The target is the small subunit of bacterial acetolactate synthase, the regulatory partner of an enzyme in branched-chain amino acid synthesis.

Target sequence: MHNYVIDLLVRNHAGVMSQITGLFSRRNFNLEGIVCGPVGDGKESRMILTVADDSKLEQIVLQLEKLYDVLEVKQSEKHPLTDVFEKL

The binder is an 80-residue minibinder with this starting sequence: DAENYYRQQAEEAKKHTNHMPAIIFIDEKSKTVFMFLIFPHKGKMEMLFAKQPIKEGESIVSAIEKVIEKMRPKYEKALQ

Folding the sequences together gives this model.
């Protein structure tokens, strides 16, 4: 099975993690993993999300783009930082 | 401190998930990888924690692999 990756740039605002995980949960879309780390001066973070199923991916991306604290959304099929979740 | 900050974020995520995410925070300031595993057990959402220092010259991927290996036995024990 091939994991899909959503690469987000987000503001470091309280609640952003909860907003993102809640979005996936409300749509019954399995979020397998999150890798998050600050970038630049630390006011923003890069969040790399892994999902195993792409059935609602376009809808999720559109919803993520609407969140105030989500600044950029990109899709890819692979990211070095998230390949390690396959070992769980 | 960084650990408490990331724990608060993971606790908020736990309130709003019915899935089993692994959440990894990379803190460049403290050179530490923090991992939280949220999972359902006995009708409740539970959360486990592990941390792993990033050694000089070590890749972030290597440190993530180490923290996952720390988490595995904790998860196996929690399921007993």
């Amino acid at each position: 099975m091939h994991n899909y990756v959503i690469d987000l740039l987000v503001r470091n605002h309280a609640g952003v993690m909860s907003q993102i995980t809640g979005l996936f949960s409300r749509r019954n879309f399995n979020l397998e993993g999150i890798v998050c780390g600050p970038v630049g001066d630390g006011k923003e973070s890069r969040m790399i999300l892994t999902v195993a199923d792409d059935s609602k991916l376009e809808q999720i991306v559109l919803q993520l783009e609407k969140l105030y604290d989500v600044l950029e959304v990109k899709q890819s099929e692979k990211h070095p930082l998230t390949d390690v979740f396959e070992k769980l | 401190d960084a650990e408490n900050y990331y724990r608060q974020q993971a606790e908020e995520a736990k309130k709003h998930t019915n899935h089993m995410p692994a959440i990894i925070f990379i803190d460049e300031k403290s050179k530490t990888v923090f991992m939280f595993l949220i999972f359902p057990h006995k009708g409740k959402m539970e959360m486990l924690f592990a941390k792993q220092p990033i050694k000089e010259g070590e890749s972030i991927v290597s440190a993530i692999e180490k923290v996952i290996e720390k988490m595995r036995p904790k998860y196996e024990k929690a399921l007993q």

The site centres on a target strand running from E32 to P38. Flanking it are a helix bearing M17, S18, T21 and S25, and a C-terminal stretch bearing L81, V84, F85, K87 and L88. The binder pairs its first strand with the target strand through backbone hydrogen bonds, sets its first helix against the M17 helix, and lays its second helix along the C-terminal stretch.

All structures and changes in binding described here are computed predictions rather than measurements. Each mutant is compared with the baseline, the best design up to that point, which is initially the starting sequence.

## Mutant 1: T17S

T17S, in the loop after the binder's first helix, leaves the modelled interaction about the same. Threonine only grazes target S25, as does serine, which keeps the hydroxyl and drops the methyl group. A nearby hydrogen bond from binder H19 to target N30 is lost without evident cost. The baseline keeps T17.

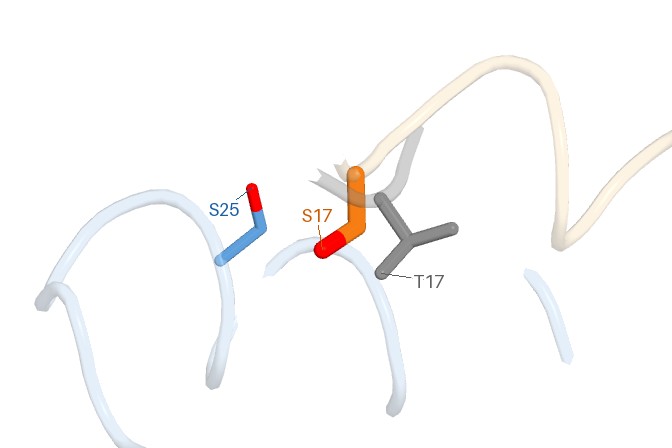
Binder edit T17S beside target S25, with the old side chain in gray, the new one in orange and target residues in blue. Throughout, dashed lines are the polar contacts of just the one model drawn; only those that persist from model to model count as bonds in the text.

## Mutant 2: F25R

With F25R in the binder's first strand, the modelled interaction gets much weaker. Phenylalanine rests against target M17 and C36, whose sulfur-containing side chains suit an aromatic ring. The arginine cannot be placed reliably, so its contacts are unknown. A likely explanation is that a flexible, charged group is a poor substitute on this nonpolar patch.

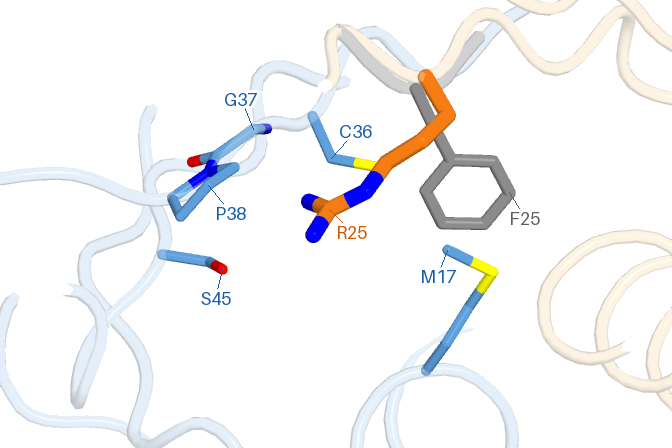
Binder edit F25R with target M17, C36, G37, P38 and S45.

## Mutant 3: A13R

A13R, in the binder's first helix, weakens the modelled interaction greatly. Both alanine and arginine contact target T21, but the mutant loses the hydrogen bond between binder H16, one turn along the helix, and target S18. The long, charged side chain probably fits badly between the two helices and disturbs the way they meet.

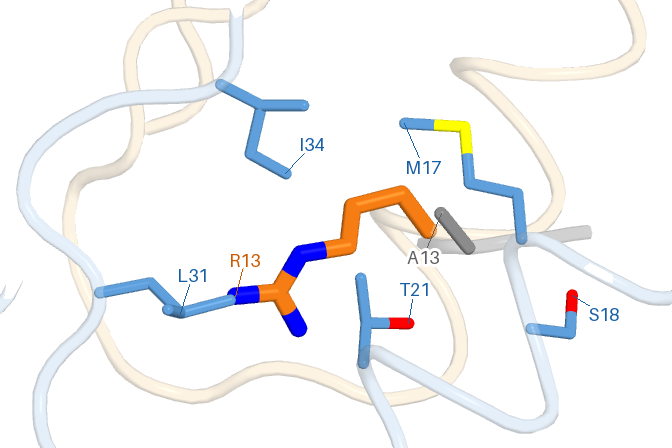
Binder edit A13R among target M17, S18, T21, L31 and I34.

## Mutant 4: I64A

The modelled interaction gets stronger with I64A, in the binder's second helix. Alanine maintains the contact that isoleucine makes with target V84, and new contacts form around it: binder L37 with target L88, binder V61 with target P80, and binder I68 with target K87. This suggests that the smaller side chain lets the binder settle more closely against the target's C-terminal stretch. I64A is carried forward in the new baseline.

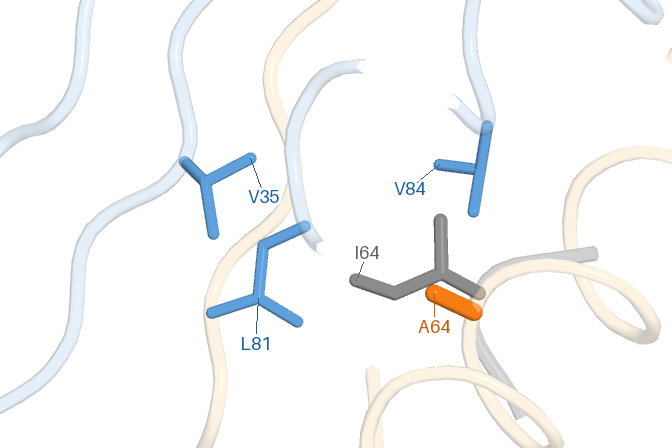
Binder edit I64A with target V35, L81 and V84.

## Mutant 5: E65P

E65P, at the next position in the same helix, makes the modelled interaction weaker. Glutamate lies against target V84 and K87 and forms a salt bridge with the lysine, whereas proline retains only the V84 contact. Binder I68 also loses touch with target K87, and binder M71 with target L88. Besides removing the charge, proline may distort the helix, since it has no backbone NH to donate a hydrogen bond.

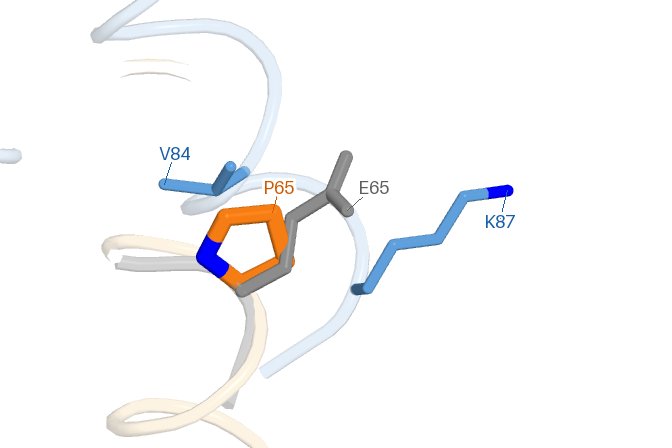
Binder edit E65P near target V84 and K87.

## Mutant 6: I24W

Introducing I24W in the binder's first strand gives a weaker modelled interaction. Like isoleucine, tryptophan makes backbone hydrogen bonds with target I34 and C36 and sits against target V35 and F85. However, binder A22 and I68 no longer reach F85. The bulky indole ring seems to hold its place at the expense of the surrounding packing.

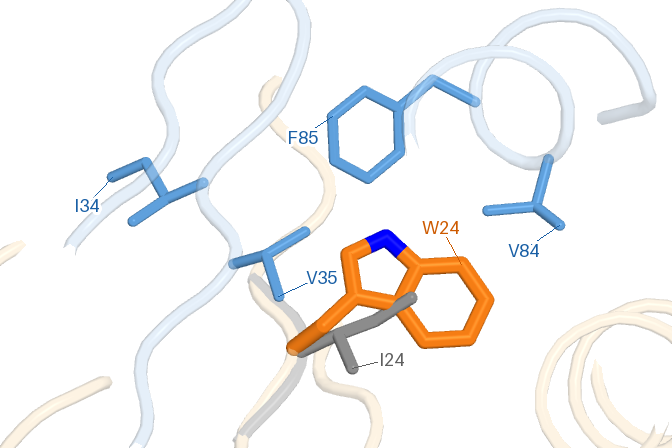
Binder edit I24W with target I34, V35, V84 and F85.

## Mutant 7: R72K

After R72K, in the binder's second helix, the modelled interaction is essentially unchanged. Lysine preserves arginine's hydrogen bond to the backbone of target K87 and adds packing against K87 and L88, while binder M71 loses its contact with L88. Either long, basic side chain appears able to serve as the donor. The baseline retains arginine.

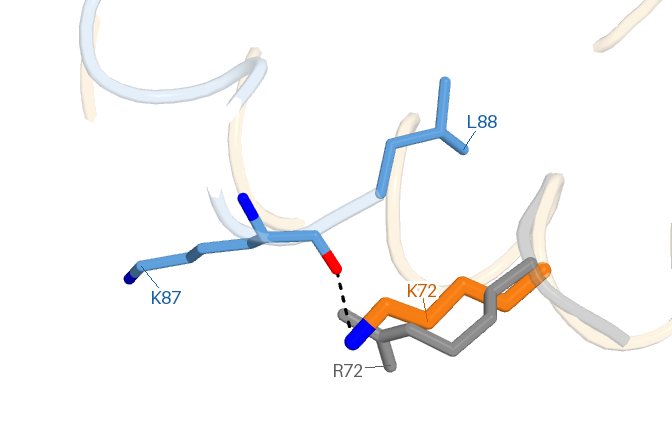
Binder edit R72K beside target K87 and L88.

## Mutant 8: A13G

A13G makes no appreciable difference to the modelled interaction. In the current baseline, this first-helix alanine only brushes target M17 and T21, and glycine does likewise. Taken with A13R, the result suggests that the methyl group contributes little and that the position mainly needs to stay unobtrusive. Alanine is kept.

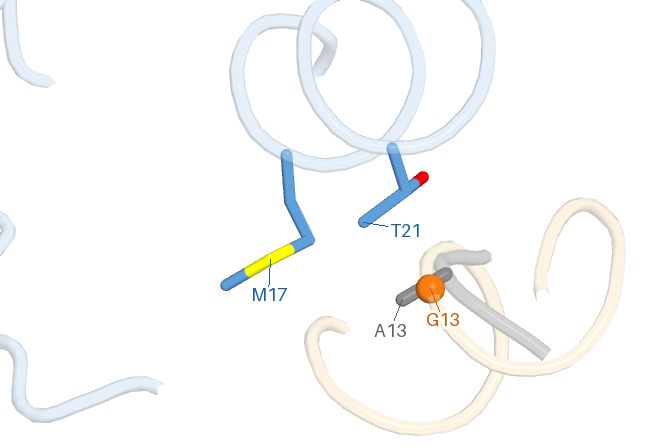
Binder edit A13G near target M17 and T21.

## Mutant 9: I24V

The modelled interaction gets weaker when I24V shortens this first-strand side chain by one carbon. Valine keeps the backbone hydrogen bonds with target I34 and C36 and still meets target V35 and F85, but binder A64 loses contact with target V84. Valine may fill the space between strand and helix less completely. As tryptophan also does worse than isoleucine, the preferred size appears to lie between the two.

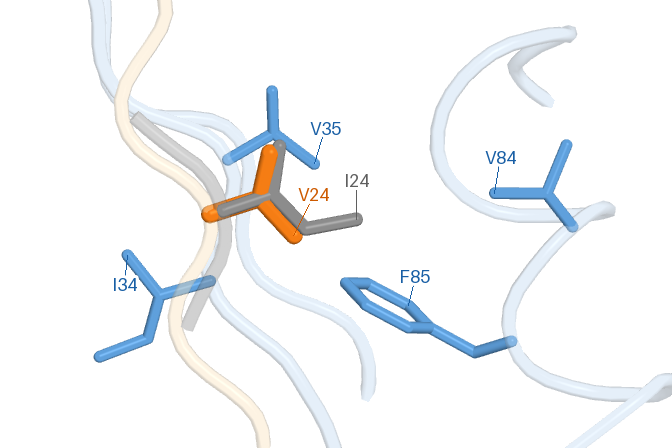
Binder edit I24V with target I34, V35, V84 and F85.

## Mutant 10: I23E

I23E, also in the binder's first strand, makes the modelled interaction far weaker. Isoleucine and glutamate both lie against target I34, so the contacts alone do not explain the drop. Chemistry offers a plausible reason: a carboxylate pressed against a hydrocarbon side chain gives up favorable interactions with water and gains no polar partner from it.

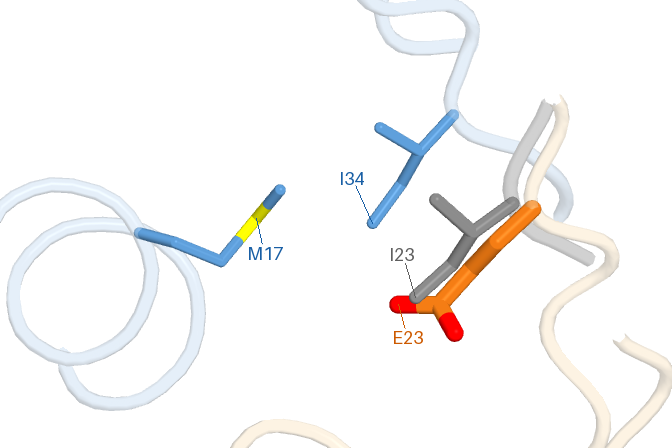
Binder edit I23E beside target M17 and I34.

## Mutant 11: M20K

With M20K, in the loop leading into the binder's first strand, the modelled interaction holds roughly steady. Methionine makes only glancing contact with target L31 and E32, and lysine just skims E32. Despite the opposite charges, no salt bridge appears, which is consistent with a position at the margin of the interface. The edit is not carried forward.

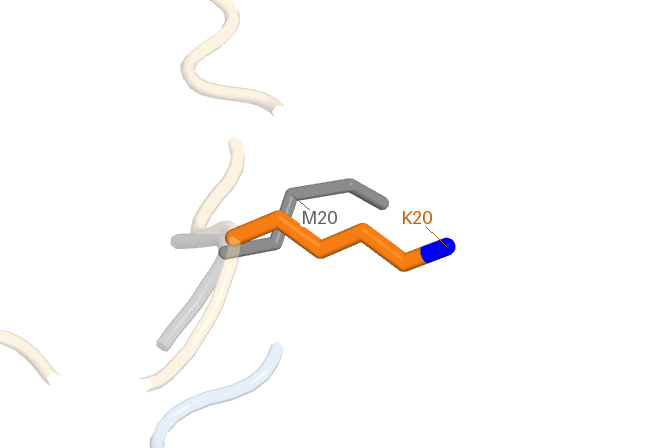
Binder edit M20K, with no target residue close enough to be drawn.

## Mutant 12: Q9M

Q9M, in the binder's first helix, has little effect on the modelled interaction. Glutamine scarcely reaches target M17, while methionine settles against it. Binder H16 also gains contacts with target T21 and G22, but binder M71 parts from target L88. The changes may offset one another or may each be minor, and the baseline keeps glutamine.

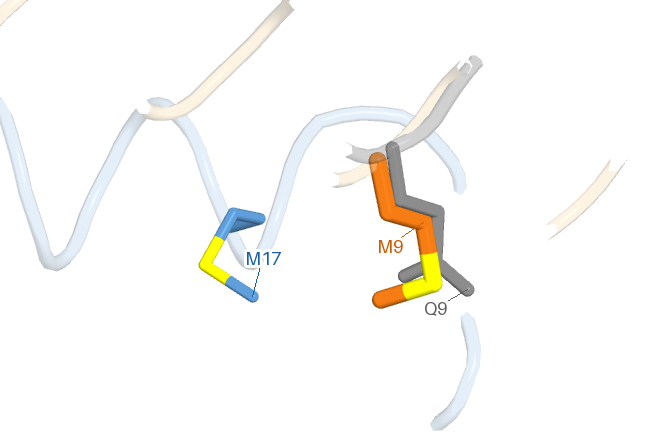
Binder edit Q9M next to target M17.

## Mutant 13: I24L

The modelled interaction stays about level with I24L. Leucine reproduces isoleucine's backbone hydrogen bonds to target I34 and C36 and its packing against target V35 and F85, with no changes elsewhere. The two residues are isomers, so, alongside the valine and tryptophan results, this suggests that nonpolar volume matters more here than where the side chain branches. Isoleucine remains in the baseline.

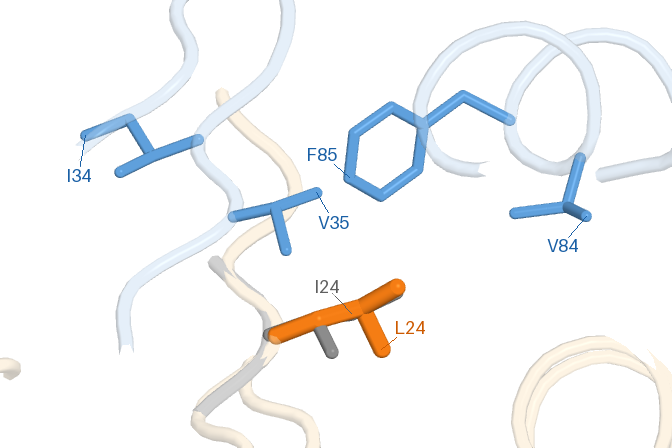
Binder edit I24L with target I34, V35, V84 and F85.

## Mutant 14: P21L

P21L, at the start of the binder's first strand, makes the modelled interaction much stronger. Proline has only marginal contact with target L31 and E32, whereas leucine nestles against L31, E32, G33 and I34. Binder H16 also picks up contacts with target T21 and G22. Leucine probably covers a largely nonpolar patch that the compact proline ring cannot reach, and a less constrained backbone may help. P21L joins I64A in the baseline.

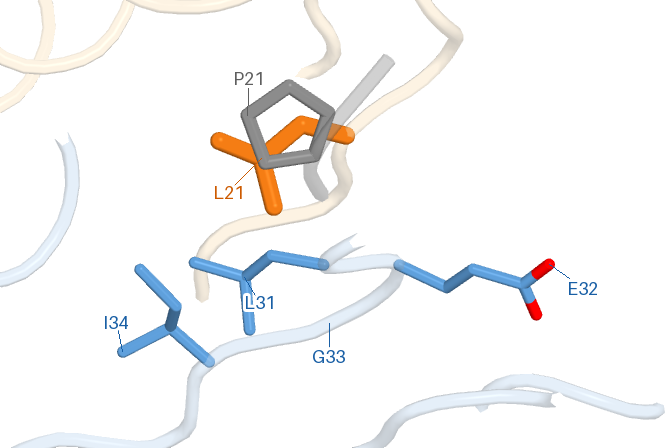
Binder edit P21L with target L31, E32, G33 and I34.

## Mutant 15: I26T

Further along the same strand, I26T leaves the modelled interaction much as it is. Threonine keeps the backbone hydrogen bond with target C36 but gives up isoleucine's contact with target V35. Both residues are beta-branched and suit a strand, so backbone pairing may matter more than side-chain packing at this end. The baseline is unchanged.

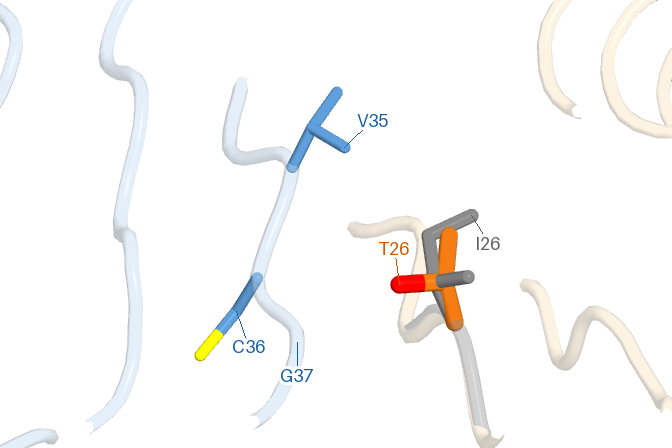
Binder edit I26T near target V35, C36 and G37.

## Mutant 16: L21Y

With L21Y in the binder's first strand, the modelled interaction gets far weaker. Tyrosine shares leucine's contacts with target L31, E32 and I34, but loses G33 and reaches target T21 instead. Binder H19 separates from target N30, and binder M71 from target L88. The larger, rigid ring with its polar hydroxyl probably cannot sit where leucine does and shifts the binder. Leucine is retained.

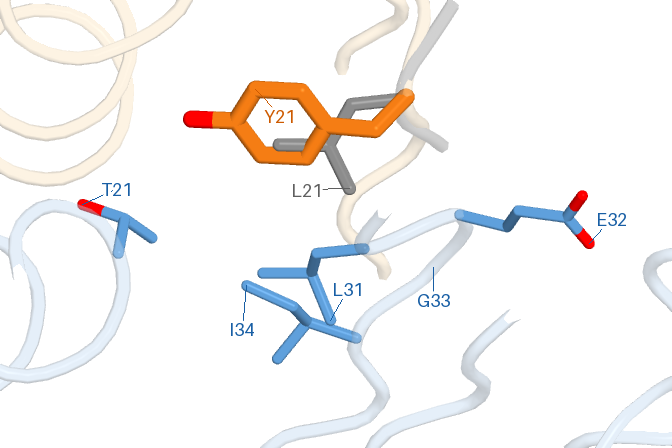
Binder edit L21Y among target T21, L31, E32, G33 and I34.

## Mutant 17: M71G

M71G, in the binder's second helix, produces no clear change in the modelled interaction. Methionine touches target L88, while glycine makes no lasting contact with the target. Binder L37 also loses L88, but binder R72 moves against it, which may compensate. Packing around this terminal target residue appears adaptable. The baseline keeps methionine.

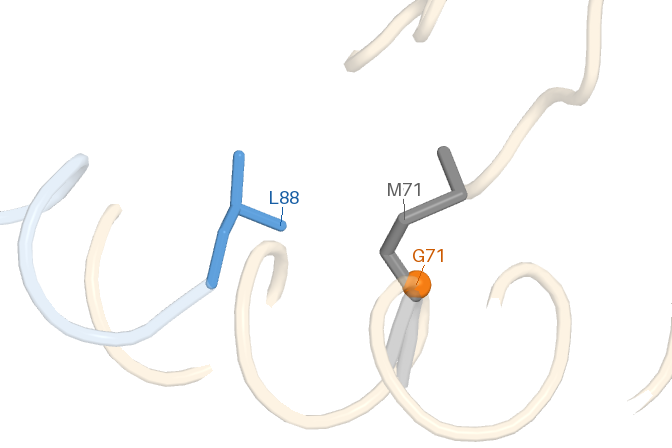
Binder edit M71G beside target L88.

## The resulting design

The best design overall is mutant 14, which carries P21L/I64A. Its modelled interaction is much stronger than that of the starting design, and its interface is predicted with confidence.

Final sequence: DAENYYRQQAEEAKKHTNHMLAIIFIDEKSKTVFMFLIFPHKGKMEMLFAKQPIKEGESIVSAAEKVIEKMRPKYEKALQ

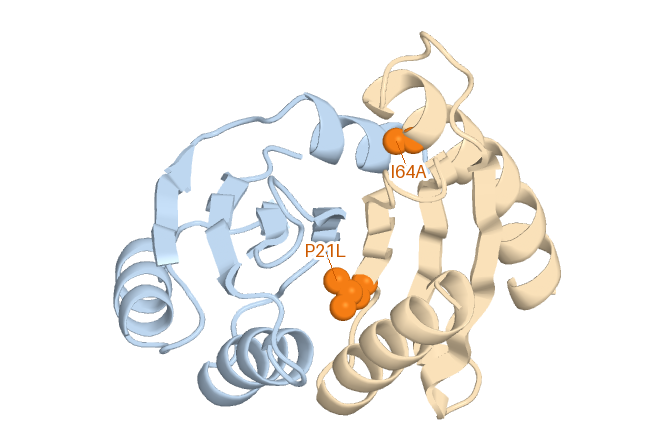
The whole final complex, with the target in pale blue, the binder in pale orange and the side chains changed by P21L/I64A as orange spheres.

The predictions favor a binder strand that pairs with target E32, I34 and C36 through the backbone of binder A22, I24 and I26, and that carries well-fitted nonpolar side chains. Binder position 21 does best with leucine, well ahead of proline or tyrosine. Position 24 suits isoleucine or leucine against target V35 and F85, with valine apparently too small and tryptophan too large. Binder I23 and F25 cover target I34, M17 and C36, and the charged replacements tried there are strongly disfavored.

On the flanking helices, the predictions favor a small residue at binder position 13 and alanine over isoleucine at position 64, where neighboring nonpolar residues meet the target's C-terminal stretch. They prefer glutamate to proline at binder position 65, opposite target K87, and accept either arginine or lysine at position 72. Binder positions 9, 17, 20, 26 and 71 tolerate the edit tried at each. For predicted binding, the main things to avoid are charge on the strand's nonpolar contacts, excess bulk where the two proteins meet closely, and proline within the second helix.